The binder covers a surface of strands on a plasmid stabilization protein from the Microgenomates group, together with nearby loops and part of a helix. Hydrophobic side chains share this surface with both acidic and basic ones.

Target sequence: MYSLTYSPRAQKALRKLPKEYQSLILKKLAALRDNPKPRGYDKIAARMPPLYRIRIGDYRVFYFIDEQLKEVIVVDVKRRTTQTYRH

The binder is a nanobody, numbered sequentially along its chain, and it starts as: QVQLQESGGGLVQAGGSLRLSCAASGTIDDFLEMGWYRQAPGKEREFVATISSGGDTNYADSVKGRFTISRDNAKNTVYLQMNSLKPEDTAVYYCAVGVGLVGRVSMRPLYWGQGTQVTVSS

Structure prediction before any mutation:
């Protein structure tokens, strides 16, 4: 089972979300302790160490995995960029 | 990826000063911090200083008031100004890039430089 840690940026981003999204995202993040590569994960392969992301509703969560220490480090939470095609 | 190259190390007498530089190649995400660590012979590598992308700094107690970390975002470079050097400051100094963690003083390093030797003679 992996430990789950946060950067200050990720913690701050989570605190600013509407409460219903906070609960959903925290539940999905807790599941990363059991499986850090859940169905639907992405690997941003051009990076070393690899940066991983999962989509949760309108948000994307970015994290690193340290396999040696069994640690998941959440580094950012961003809302999906929605281009407004009328602008 | 990020590659880090330190410079500015050397031999200096106690009470002297040195300025270390670390140039980063590639893009450093704004959620990453830059910092300095050092390792004396026979000892574990230890935290010296960090600076966030927003300019927030932290220092090890042993260097507070003597060392100053700064960065030049245009040059993608971090500096360590070391004043009032002591023989105990003798070490290999490593530039590092990593992620800050809630509840920790230092960062979690992800990238390391090759190191630059600083020797302070008595």
């Amino acid at each position: 089972m992996y430990s789950l840690t946060y950067s200050p940026r990720a913690q701050k981003a989570l605190r600013k979300l509407p409460k219903e999204y906070q609960s959903l995202i925290l539940k999905k993040l807790a599941a990363l302790r059991d499986n850090p590569k859940p169905r639907g994960y992405d690997k941003i392969a051009a990076r070393m160490p690899p940066l991983y992301r999962i989509r949760i509703g309108d948000y994307r969560v970015f994290y690193f995995i340290d396999e040696q220490l069994k640690e998941v480090i959440v580094v950012d939470v961003k809302r999906r960029t929605t281009q407004t095609y009328r602008h | 990826q990020v590659q880090l190259q330190e410079s500015g190390g050397g031999l200096v007498q106690a009470g002297g000063s040195l300025r270390l530089s670390c140039a980063a190649s590639g893009t450093i995400d704004d959620f990453l911090e830059m910092g300095w660590y050092r390792q004396a012979p026979g000892k574990e590598r230890e935290f010296v200083a960090t600076i966030s992308s927003g300019g927030d700094t932290n220092y090890a107690d042993s260097v507070k008031g003597r060392f100053t970390i700064s960065r030049d975002n245009a040059k993608n470079t971090v500096y360590l100004q070391m004043n009032s050097l002591k023989p105990e400051d003798t070490a290999v100094y490593y530039c590092a890039v990593g992620v800050g963690l809630v509840g920790r003083v230092s960062m979690r390093p992800l990238y390391w430089g090759q190191g630059t030797q600083v020797t302070v003679s008595s």

All structures here are predicted, and every verdict on binding reflects a model's assessment of the interface, with nothing measured.

## Step 1: Positions 31, 101, 108 and 111

What follows from the binder replacements Phe31 to Leu, Leu101 to Ile, Arg108 to Tyr and Tyr111 to His? Phe31 rests on target Phe64 and Val75, Leu101 grazes the surface, Arg108 forms salt bridges with target Asp66 and Glu71, and Tyr111 lies against target Met48 and Pro49.

The variant scores below the starting design. Leu31 shifts to target Arg9 and Asp76, Tyr108 hydrogen bonds to target Asp66, Ile101 stays peripheral and His111 has no lasting partner. Losing the salt bridges and the Tyr111 packing may be the cost.

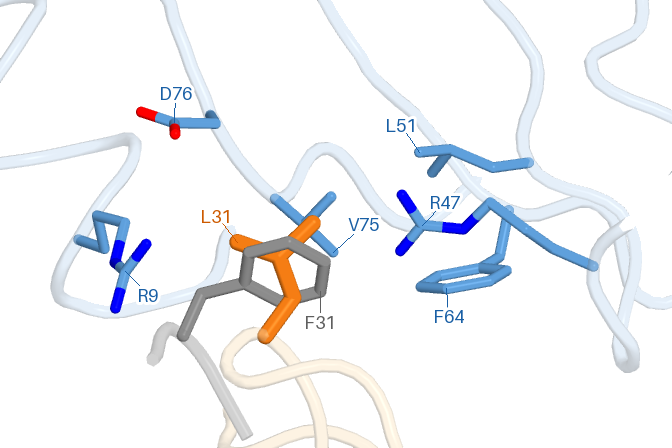
Phe31 to Leu near target Arg9, Phe64 and Asp76, with the old side chain gray, the new one orange and target residues blue. These views use one predicted model apiece and draw its polar contacts as dashes; some don't hold up in repeat predictions, and the text doesn't count them.

## Step 2: Positions 30 and 108

Binder Asp30 pairs with target Arg9, and Arg108 with the two target acids. How do Asp30 to Tyr and Arg108 to Thr fare?

They underperform badly in silico, and the binder cannot be placed reliably. Removing charge pairs at two separate sites is a plausible cause.

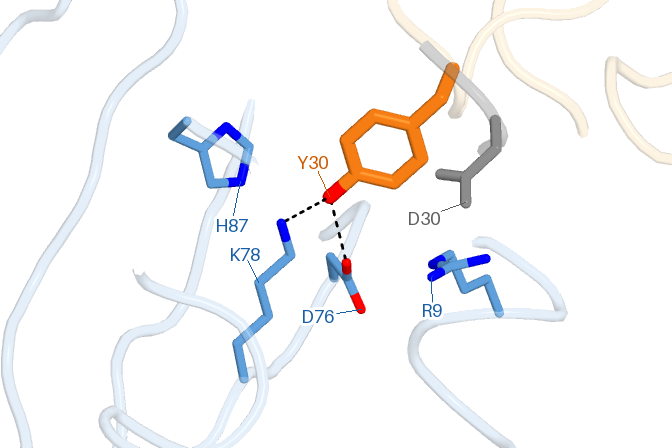
Asp30 to Tyr near target Arg9, Asp76 and Lys78.

## Step 3: Positions 31, 102, 108 and 111

What about Phe31 to Tyr, Val102 to Leu, Arg108 to Lys and Tyr111 to Lys? Three sites are familiar from step 1, while Val102 shares a backbone hydrogen bond with target Tyr6.

This design scores level with the start, which remains the current lead. Tyr31 adds target Leu51, Leu102 keeps the backbone bond and Lys108 preserves both salt bridges, but Lys111 loses hold. Gains and losses may cancel.

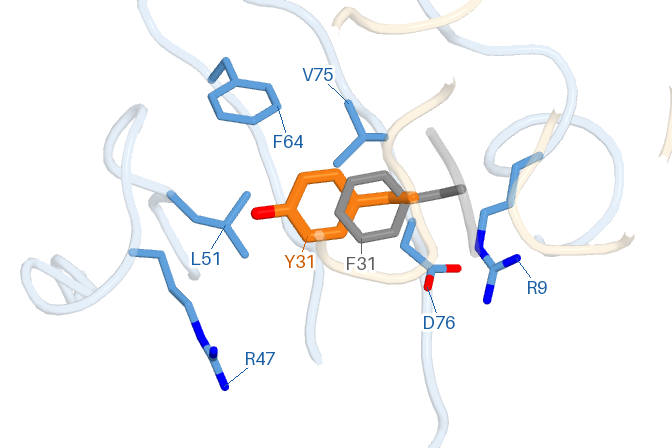
Phe31 to Tyr near target Leu51, Phe64 and Val75.

## Step 4: Positions 100 and 108

Binder Gly100 skims target Tyr6, Ser7 and Pro8. What happens when Gly100 to Phe accompanies Arg108 to Ser at the salt-bridging site?

The pair scores far below the current lead, with no dependable binding geometry. Serine lacks arginine's reach and charge, and phenylalanine may fit the loop poorly.

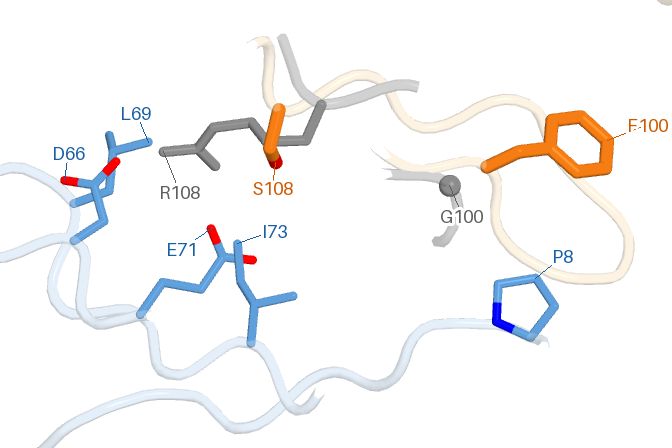
Arg108 to Ser and Gly100 to Phe, overlaid on the earlier pose, with target Pro8, Asp66 and Glu71.

## Step 5: Positions 29 and 100

How does the binder respond to Asp29 to Asn and Gly100 to Pro? Asp29 makes a salt bridge with target Arg47, whereas Gly100 makes only glancing contact.

It underperforms in silico, and its placement is uncertain. Proline may restrict a backbone that needs freedom, though the two effects cannot be separated here.

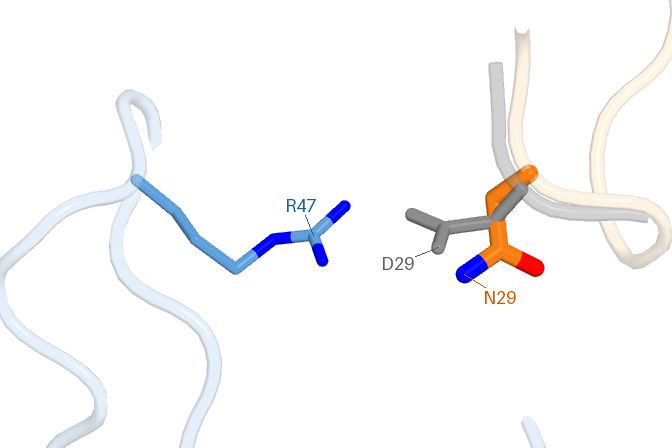
Asp29 to Asn, overlaid on the earlier pose, with target Arg47.

## Step 6: Positions 101 and 110

Binder Leu101 brushes target Ile73 and the stretch from Thr5 to Pro8, while Leu110 sits against target Pro49 and Phe64. What do Leu101 to Tyr and Leu110 to Ile bring?

The result scores below the current lead. No trustworthy contacts emerge, so a shape mismatch from the larger ring or the shifted branch is only a guess.

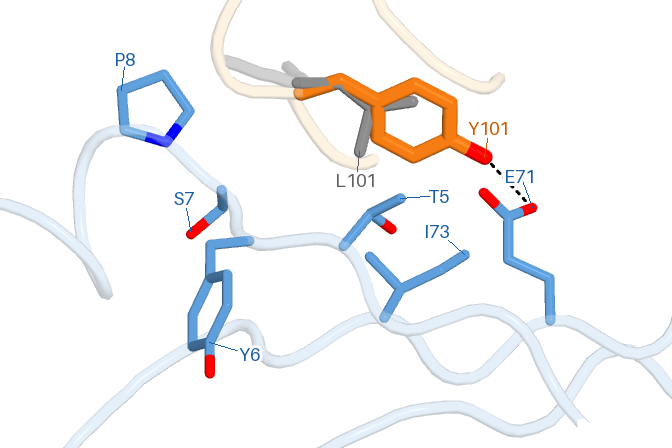
Leu101 to Tyr near target Thr5, Tyr6 and Ile73.

## Step 7: Positions 30 and 102

What comes of Asp30 to Ser and Val102 to Leu, where the old residues meet target Arg9 and Tyr6 respectively?

In silico, the variant underperforms by a wide margin and finds no clear docking position. Since Leu102 is tolerated in step 3, suspicion falls on serine, which gives up a salt bridge and offers little packing in return.

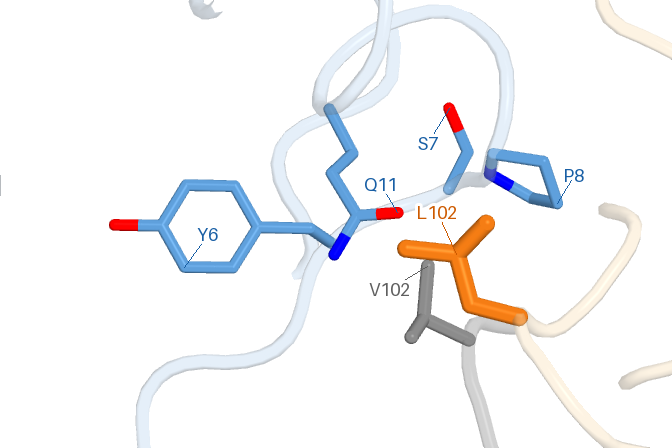
Val102 to Leu, overlaid on the earlier pose, with target Tyr6, Pro8 and Gln11.

## Step 8: Positions 99 and 108

Binder Val99 touches target Ile73 and Val75, and Arg108 engages the acidic pair. Where do Val99 to Pro and Arg108 to Trp leave the design?

It scores far below the current lead, with its orientation unresolved. Proline could distort CDR3, and tryptophan cannot supply the lost positive charge.

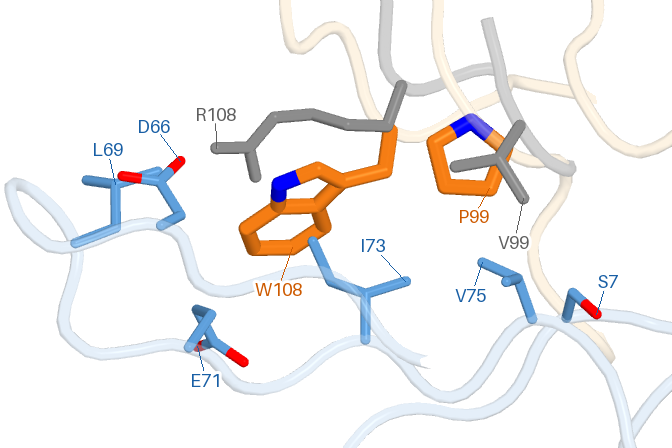
Arg108 to Trp and Val99 to Pro near target Asp66, Glu71, Ile73 and Val75.

## Step 9: Positions 101, 102, 108 and 111

What is the effect of Leu101 to Met, Val102 to Leu, Arg108 to Met and Tyr111 to Phe? The first two lie by target Tyr6, Arg108 holds the acids, and Tyr111 hydrogen bonds to the backbone of target Met48.

The combination underperforms heavily in silico and yields no reliable complex. It removes a charge and a hydroxyl, so lost polar contacts are a likely explanation.

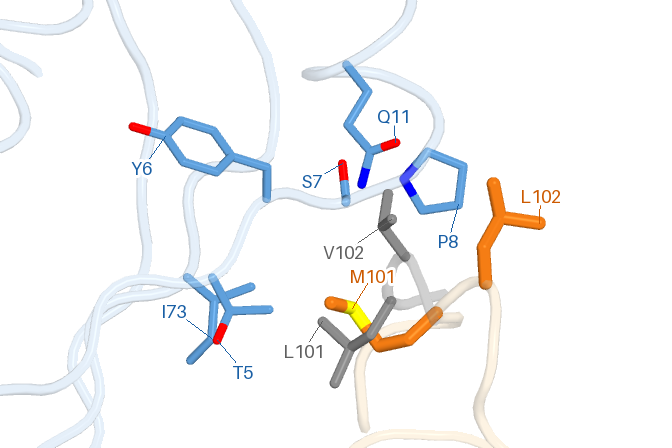
Val102 to Leu and Leu101 to Met near target Tyr6, Pro8 and Ile73.

## Step 10: Positions 29 and 53

Binder Asp29 pairs with target Arg47, while Ser53 in CDR2 has no regular partner. How do Asp29 to Asn and Ser53 to Asp compare?

This design outperforms the start in silico and becomes the current lead. Asn29 hydrogen bonds to the backbone of target Arg47, Met48 and Pro49, and binder Thr27 gains a backbone bond to Met48. Asp53 forms a salt bridge with target Arg9.

Unlike aspartate, asparagine's side chain can donate hydrogen bonds, which may suit this loop. Either replacement could explain the gain, which comes despite lost contacts with target Phe64, Val75 and Asp66.

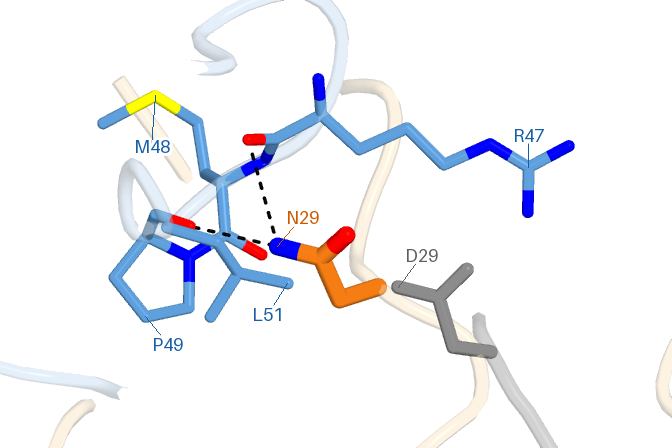
Asp29 to Asn near target Arg47, Met48, Pro49 and Leu51.

## Step 11: Positions 30 and 101

What happens with Asp30 to Trp and Leu101 to Ile? In the current lead, Asp30 still pairs with target Arg9, and Leu101 leans on target Ile73.

The variant scores above that design, and both replacements carry forward. Trp30 spreads across target Arg9, Leu51, Phe62, Asp76 and Lys78, hydrogen bonding to Asp76, while Ile101 keeps the same partner. The broad ring probably repays the lost salt bridge, perhaps helped by binder Asp53 being available to Arg9.

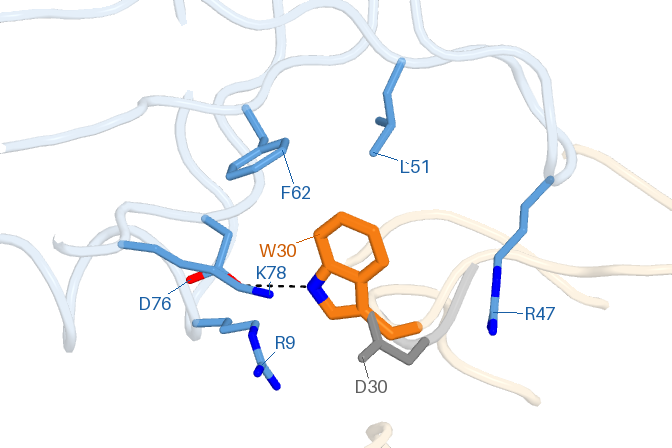
Asp30 to Trp near target Arg9, Leu51, Phe62 and Asp76.

## Step 12: Positions 27, 30, 108 and 110

Binder Thr27 bonds to target Met48, Trp30 covers its new patch, Arg108 again reaches both acids, and Leu110 meets target Pro49 and Phe64. What follows from Thr27 to Trp, Trp30 to Tyr, Arg108 to Asn and Leu110 to Phe?

Together they score far below the current lead, leaving the binding mode uncertain. Four contact sites change at once, so none can take the blame alone.

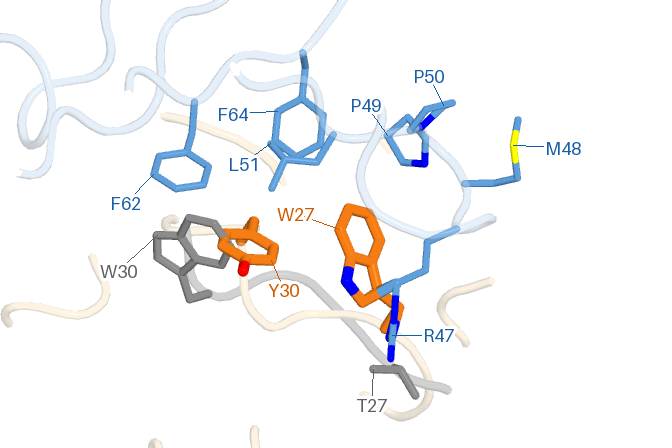
Trp30 to Tyr and Thr27 to Trp near target Arg47, Met48 and Leu51.

## Step 13: Positions 29 and 31

How do Asn29 to Lys and Phe31 to Tyr fare? Asn29 grips the target loop's backbone, and Phe31 now contacts target Pro49, Leu51 and Val75.

They underperform in silico. Lys29 makes no persistent contact, binder Thr27 loses its hold on the loop, and Tyr31 retains only target Leu51 and Val75. Losing the asparagine's hydrogen bonds seems the likelier cause.

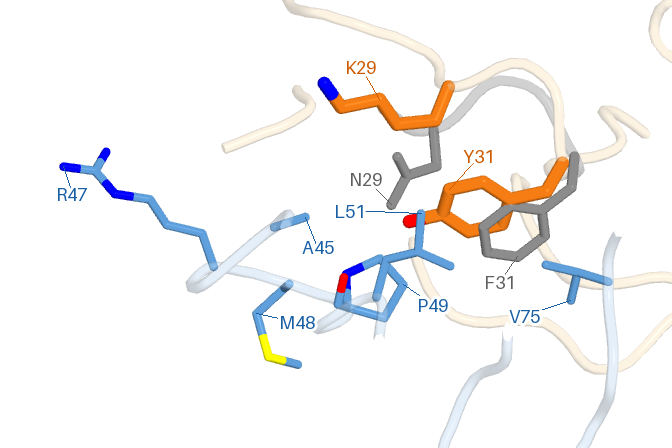
Phe31 to Tyr and Asn29 to Lys near target Arg47, Met48, Leu51 and Val75.

## Step 14: Positions 29, 99, 102 and 111

Binder Asn29 holds the loop, Val99 touches target Ile73, Val102 bonds to target Tyr6, and Tyr111 now only grazes target Met48 and Pro49. What about Asn29 to Leu, Val99 to Pro, Val102 to Ile and Tyr111 to Arg?

This set scores far below the current lead. Leu29 and Ile102 disengage, while Pro99 and Arg111 hardly reach the target. Giving up backbone bonds in two regions probably loosens the interface.

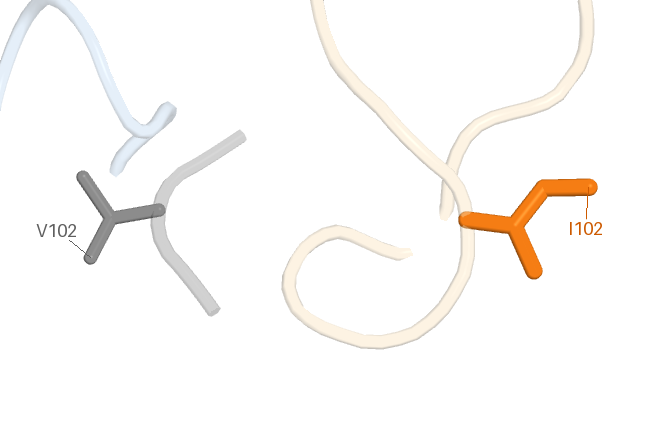
Val102 to Ile, with the old binder overlaid on the new pose and no target residue near enough to draw.

## Step 15: Positions 28, 31, 104 and 110

What do Ile28 to Leu, Phe31 to Tyr, Arg104 to Ser and Leu110 to Trp produce? Ile28 bonds through its backbone to target Arg47, and Arg104 has no stable contact. Phe31 rests on target Pro49, Leu51 and Val75, and Leu110 on target Pro49 and Phe64.

The design outperforms the current lead in silico and takes its place. Tyr31 hydrogen bonds to target Asp76 and reaches Arg9 and Phe62, which binder Trp30 leaves as it gains target Ile44. Trp110 adds target Ile73 and a hydrogen bond to target Asp66. Leu28 keeps its bond and Ser104 stays free. Rings with hydrogen bond donors plausibly suit a hydrophobic surface bordered by acids, though the credit is shared.

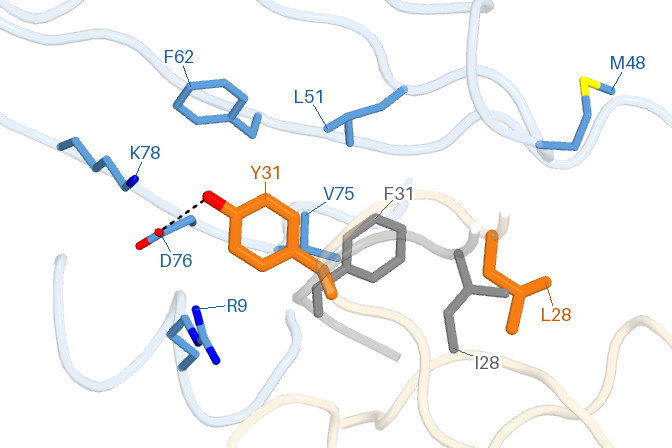
Phe31 to Tyr and Ile28 to Leu near target Arg9, Met48, Phe62 and Asp76.

## Step 16: Positions 100 and 105

Binder Gly100 lightly touches target Tyr6 through Pro8, and Val105 has no consistent partner. Do Gly100 to Lys and Val105 to Pro matter?

The variant scores about the same, and neither replacement is kept. Lys100 meets target Pro8, Pro105 stays unengaged, and binder Trp30 loses target Leu51, perhaps an even trade.

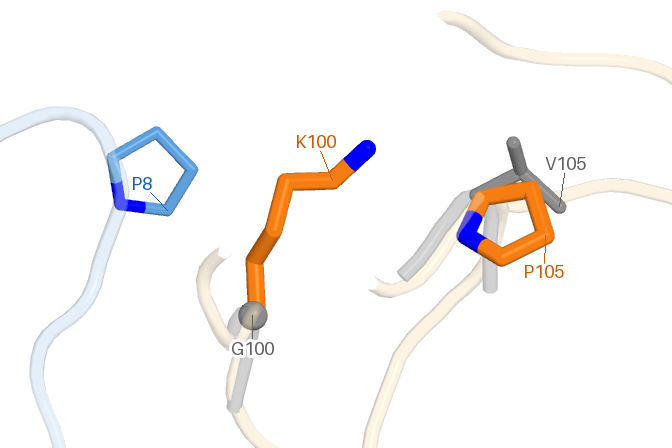
Gly100 to Lys and Val105 to Pro with target Pro8.

## Step 17: Positions 28 and 106

What happens with Leu28 to Ile and Ser106 to Thr? Leu28 bonds through its backbone to target Arg47, while Ser106 makes no lasting contact.

The pair scores below the current lead. Ile28 keeps the bond and Thr106 remains free, but binder Asn29 loses its hydrogen bonds to target Ile44 and Arg47. Branching nearer the backbone at position 28 may nudge its neighbor out of place.

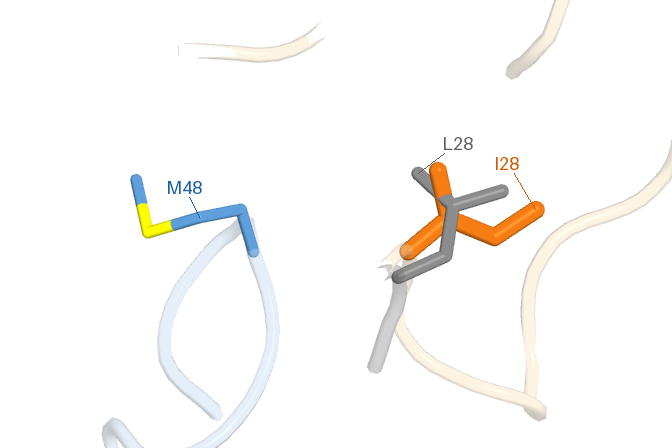
Leu28 to Ile near target Met48.

## What the target wants

The best design comes from step 15 and scores far above the start, with a confidently predicted interface. It carries Leu28, Asn29, Trp30, Tyr31, Asp53, Ile101, Ser104 and Trp110.

Its sequence is: QVQLQESGGGLVQAGGSLRLSCAASGTLNWYLEMGWYRQAPGKEREFVATISDGGDTNYADSVKGRFTISRDNAKNTVYLQMNSLKPEDTAVYYCAVGVGIVGSVSMRPWYWGQGTQVTVSS

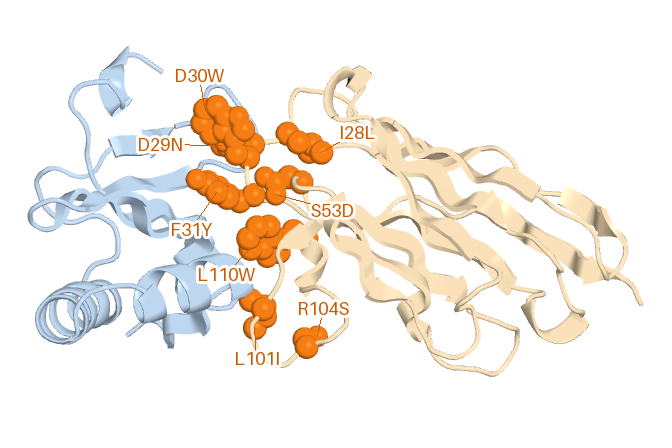
The final complex, with the target pale blue, the binder pale orange and side chains that differ from the start as orange spheres.

The predictions favor a CDR1 that hydrogen bonds to the target's backbone around Met48, through binder Thr27 and a small amide at position 29. They also favor aromatic side chains over the hydrophobic strands: Trp30 on target Ile44 and Leu51, with Tyr31 and Trp110 both packing and bonding to target Asp76 and Asp66 respectively.

Around this core, the preferred binder has an acid at 53 for target Arg9, a positive charge at 108 for target Glu71, aliphatic residues at 99 and 101 against target Ile73, and a backbone bond from 102 to target Tyr6.

The predictions argue against an uncharged residue at 108, lysine or leucine at 29, serine or tyrosine at 30, and proline at 99. Each appears only alongside other replacements, so these cautions remain inferences.